Nanobody recognition of an actinomycete plasmid stabilization protein

Target, a plasmid stabilization protein from Actinomycetes (possibly one domain of it): MSDWTWEYLPDAENVVGGLDPQIKHDVERLAQRLADAAAVKYLGDPPIHESGVSRLLDHAEGRLIVWYQEHRRLTTVLIIRVQHWPESDAP

Starting nanobody: QVQLQESGGGLVQAGGSLRLSCAVSGIPVDIVIPYWYRQAPGKQRELVAIILTSGSTMYADSAKGRFTISRDNTKNTVYLQMDNLKPEDTAVYYCNAQNPWLSYWGQGTQVTVSS

The site comprised the target's strand residues D58, A60, I65, W67, Q69, I80, R81, Q83 and W85 and its loop residues R55, L56, G62, R63, E87 and S88. Numbering runs sequentially along each chain, without an antibody scheme. All structures and statements about binding here came from computation, not experiment. Each mutant was built on and compared with the reference, the best design up to that point.

The nanobody substitution I31→R, in CDR1, was predicted to destabilize the complex. I31 had only grazed the target's W67, and arginine could not be placed reliably, so the contacts left the cause unexplained.

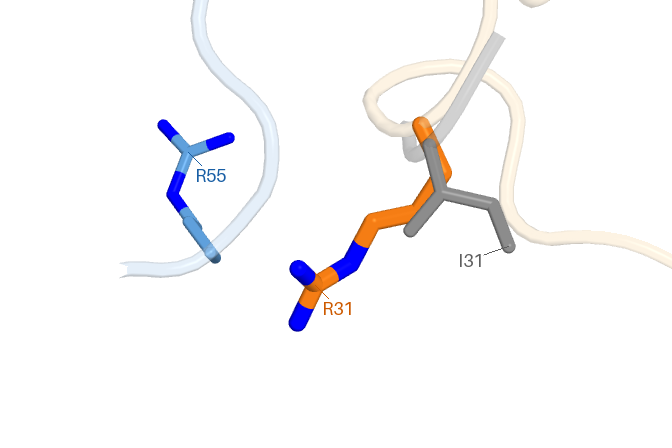
I31→R near the target's R55, with the old side chain gray, the new one orange and target residues blue. These views use one predicted model apiece and draw its polar contacts as dashes; the text counts only contacts that most of the models share.

N99→D, in CDR3, was also predicted to destabilize the complex. N99 had rested against the target's W67. The mutant's binding geometry was uncertain, but a carboxylate may have been costly to desolvate beside that ring.

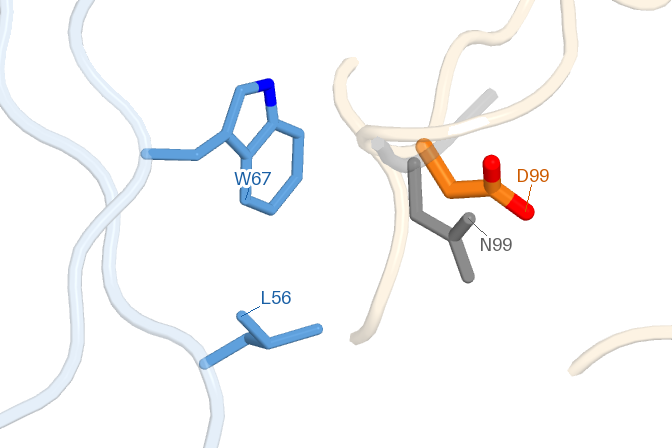
N99→D with the target's L56 and W67.

With L52→V, in CDR2, the prediction was a more stable complex, and this mutant became the reference. Leucine had packed against the target's D58, A60 and I65. Valine kept the two nonpolar partners and gave up the aspartate, while the nanobody's N99 gained contact with the target's L56. The shorter side chain perhaps let the surfaces settle together.

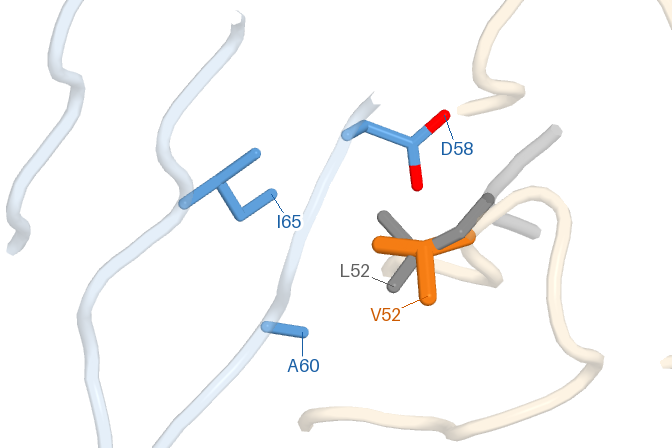
L52→V with the target's D58, A60 and I65.

S54→P was predicted to destabilize the complex greatly. This CDR2 serine had made no persistent target contact, and the mutant gave no dependable model. Proline restricts the backbone and removes an amide hydrogen, so the effect may have arisen within the loop.

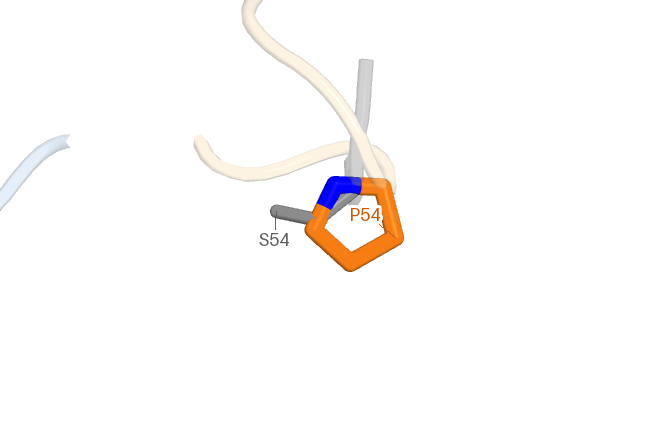
S54→P, with no target residue near enough to be drawn.

A large predicted destabilization followed V52→W. Valine had fitted against the target's A60 and I65, where a bulky indole probably lacked room, although the mutant's placement was unresolved.

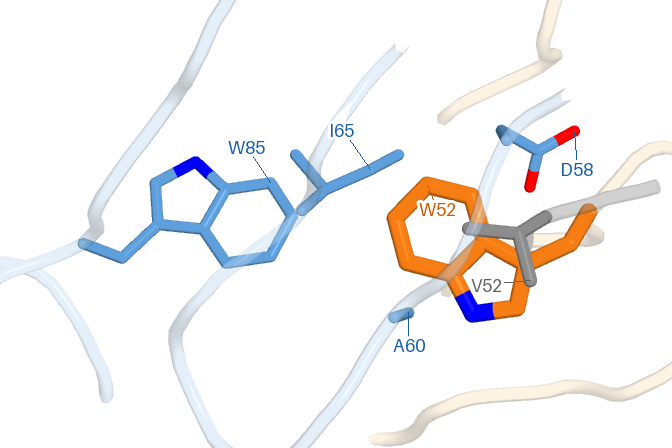
V52→W with the target's D58, A60, I65 and W85.

P100→H, in CDR3, was predicted to be strongly destabilizing. Proline had nestled among the target's L56, W67, I80 and R81. No reliable arrangement emerged for histidine, which plausibly suited this largely nonpolar niche less well and no longer constrained the loop.

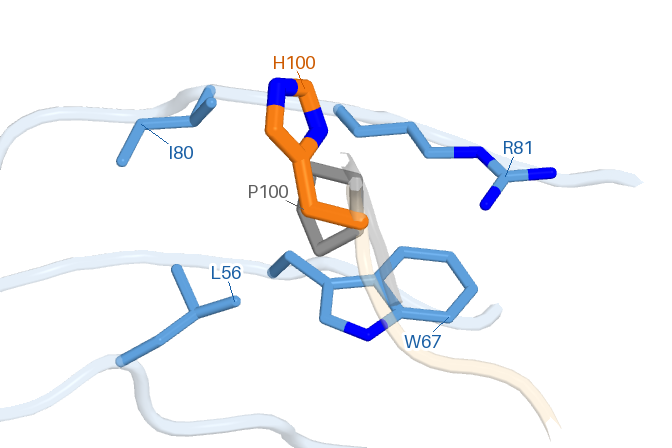
P100→H with the target's L56, W67, I80 and R81.

For M58→N, in CDR2, the predicted loss of stability was again large. Methionine had reached across the target's A60, I65 and W85. A short, polar amide would be unlikely to replace that flexible hydrophobic cover, though its contacts could not be established.

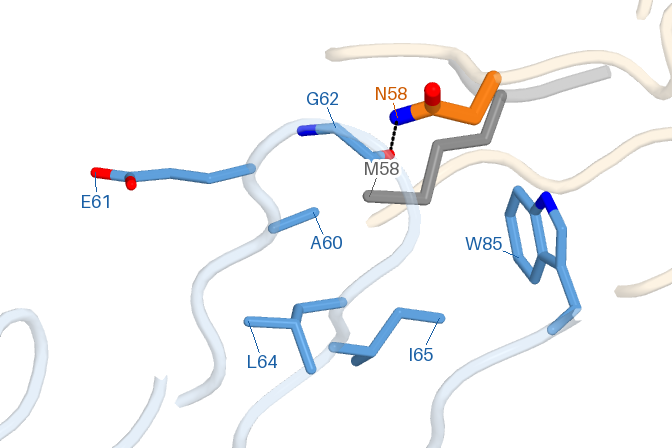
M58→N with target residues including A60, I65 and W85.

T53→K was predicted to destabilize the complex severely. This CDR2 threonine had packed against the target's D58 and hydrogen-bonded to it through both backbone and side chain. Lysine gave no trustworthy model despite its complementary charge, suggesting that the short hydroxyl's geometry mattered more.

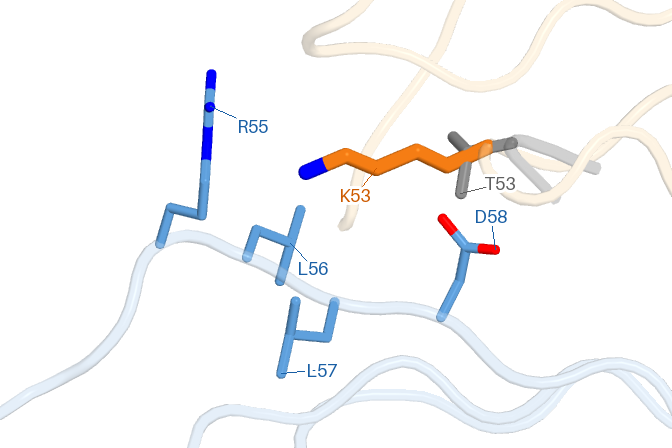
T53→K with the target's R55, L56, L57 and D58.

Y35→D, in CDR1, lowered the predicted stability of the complex. Tyrosine had both packed against and hydrogen-bonded to the target's Q83. Aspartate, whose position was uncertain, was probably too short to do the same.

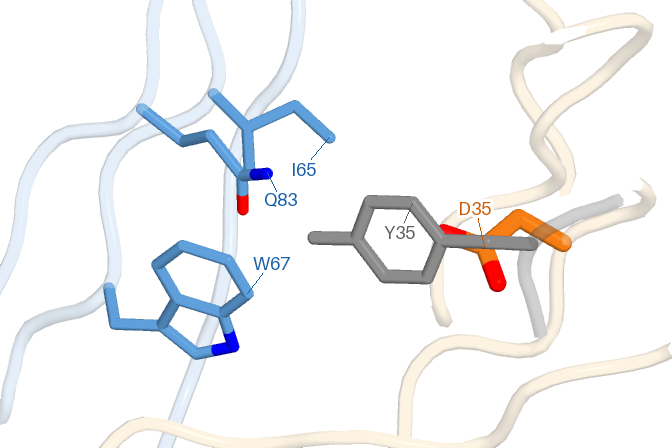
Y35→D with the target's I65, W67 and Q83.

I50→F, in CDR2, was predicted to stabilize the complex and was carried forward. Isoleucine had touched the target's I65 and W85; phenylalanine retained both and added A60, apparently covering the hydrophobic patch more fully. The nanobody's Y35 gained packing against the same I65 and W85, while its M58 lost both contacts. Its D61 also approached the target's like-charged E87.

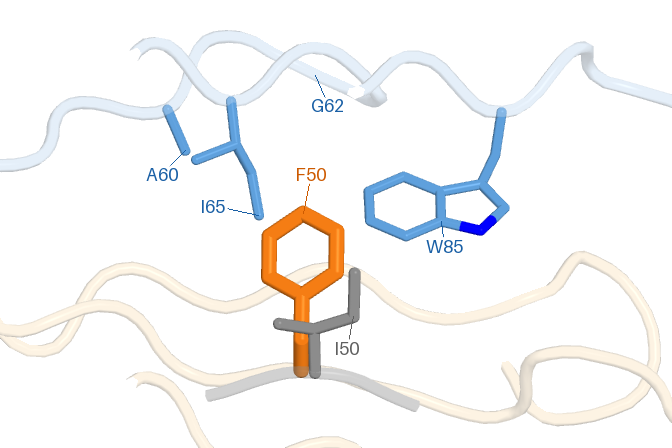
I50→F with the target's A60, G62, I65 and W85.

S54→P, repeated on this new reference, was predicted to destabilize the complex markedly. Serine had only brushed the target's D58, and the mutant could not be positioned with confidence, so lost contacts offered little explanation.

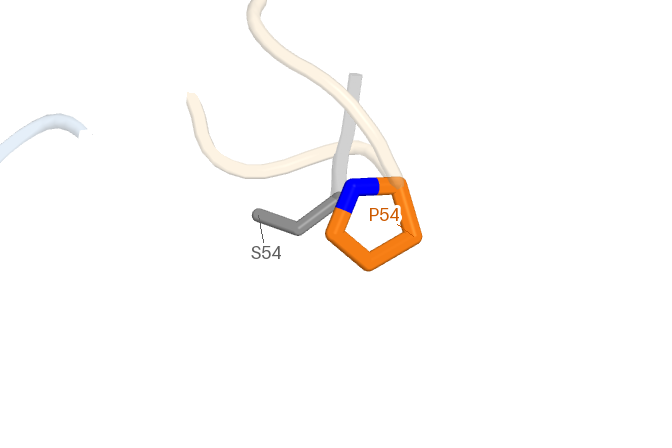
S54→P on the F50 reference, with no target residue close enough to show.

The triple mutant I33→R/Y35→L/T53→K brought a large predicted destabilization. In CDR1, I33 had packed against the target's D58, I65 and W67, while Y35 had covered the target's I65 and W85 and hydrogen-bonded to its Q83. Arginine put charge in place of nonpolar packing, leucine lacked the hydroxyl, and lysine removed the threonine bonded to the target's D58. No credible model resulted, and the shares could not be separated, although T53→K had already fared poorly alone.

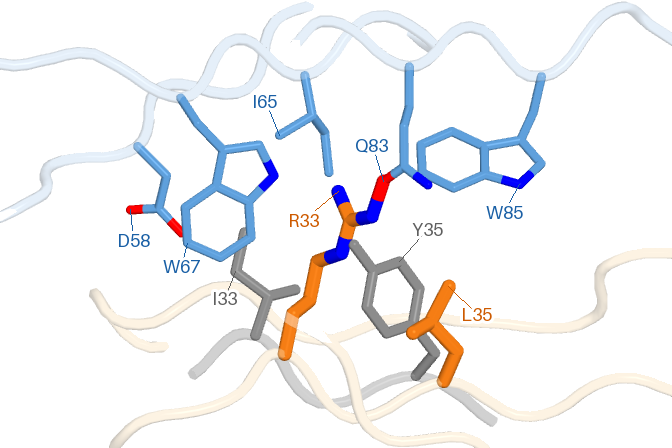
I33→R and Y35→L with the target's D58, I65, W67, Q83 and W85.

V52→Y/T53→Y/Y59→D was likewise predicted to destabilize the complex greatly. V52 had packed on the target's A60 and I65, T53 had bonded to its D58, and Y59 had scarcely reached its R63. Two adjacent rings may have crowded CDR2, but the structure was uncertain and no single substitution could be blamed.

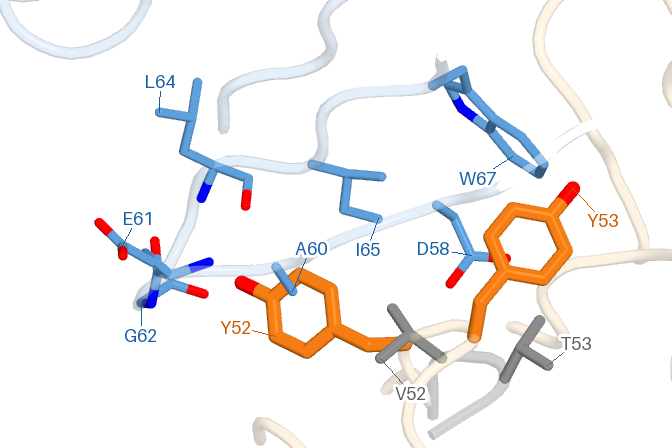
V52→Y and T53→Y laid onto the reference's pose, with target residues including D58, A60, I65 and W67.

I31→R/P34→M/V52→A was predicted to stabilize the complex and became the reference. Alanine only skimmed the target's D58 and A60, giving up valine's packing on A60 and I65. Position 34 made no lasting target contact before or after, and R31, unlike the detached isoleucine, lay near the target's like-charged R55. Gains appeared elsewhere: the nanobody's T53 packed against the target's D58, its M58 regained the target's W85, and its D61 left the target's E87 and hydrogen-bonded to the S88 backbone. This suggested a small repositioning, for which no one substitution could be credited. Notably, I31→R alone had been unfavorable in the starting design.

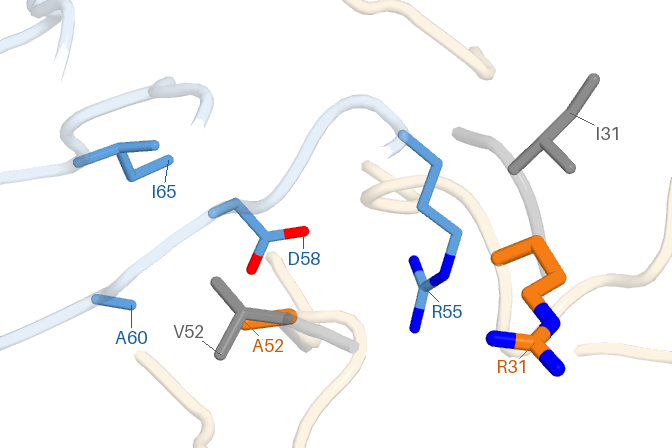
V52→A and I31→R with the target's R55, D58, A60 and I65.

On this background, S54→P left the predicted stability essentially unchanged and was not retained. Proline lightly touched the target's D58, where serine had made no stable contact, while the nanobody's M58 lost the target's W85 and its D61 lost the bond to the target's S88. The cost of proline thus seemed to depend on the surrounding sequence, perhaps including the neighboring A52.

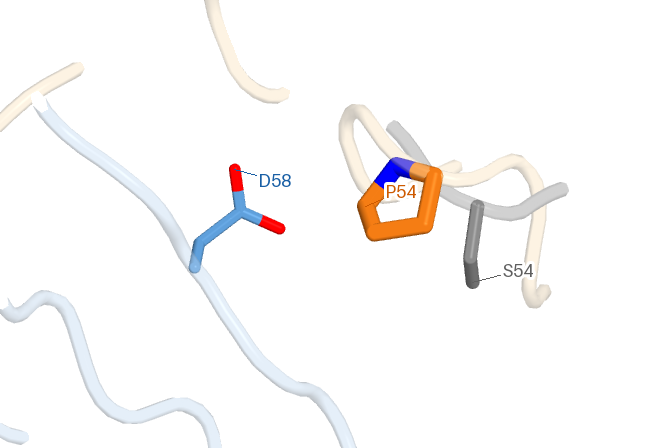
S54→P beside the target's D58.

I33→G/F50→Y/Q98→N was predicted to destabilize the complex substantially. Glycine gave up isoleucine's packing on the target's D58, I65 and W67. Tyrosine kept the target's A60 and I65 and gained a hydrogen bond to its D58, but lost its W85, as did the nanobody's Y35. In CDR3, the shorter N98 still bonded to the target's R81 but no longer to its Q83. The new hydrogen bond and a contact between the nanobody's M58 and the target's L64 apparently could not offset these combined losses.

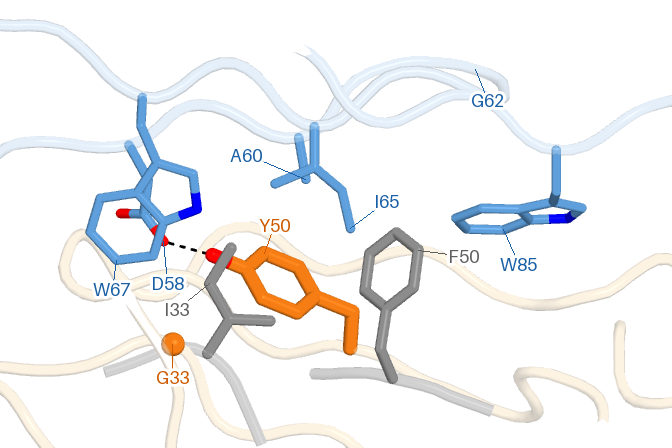
F50→Y and I33→G with the target's D58, A60, G62, I65, W67 and W85.

The best design overall carried I31→R/P34→M/I50→F/L52→A relative to the start. Its interface was modelled with confidence, and its complex was predicted to be far more stable than the starting one.

Final nanobody: QVQLQESGGGLVQAGGSLRLSCAVSGIPVDRVIMYWYRQAPGKQRELVAFIATSGSTMYADSAKGRFTISRDNTKNTVYLQMDNLKPEDTAVYYCNAQNPWLSYWGQGTQVTVSS

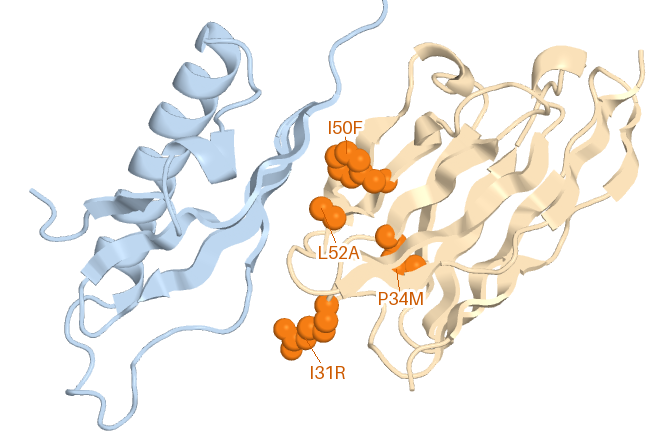
The final complex, with the target pale blue, the nanobody pale orange and side chains that differ from the start as orange spheres.

The predictions favored broad nonpolar coverage of the target's A60, I65, W67 and W85, supplied by the nanobody's aromatic F50 and Y35 and aliphatic I33, L47 and M58, with a small side chain at position 52. In CDR3, they favored the compact P100 and neutral N99, which lay against the target's L56 and W67, with W101 alongside. Polar contacts appeared to depend on reach: the nanobody's T53 to the target's D58, Y35 to Q83, Q98 to R81 and Q83, and D61 to R63 and the S88 backbone. The predictions disfavored bulk at nanobody position 52, lysine at 53, aspartate at 35 or 99, asparagine at 58 and histidine at 100. Arginine at 31 and proline at 54 were tolerated only in a particular sequence context, and neither showed a predicted benefit of its own.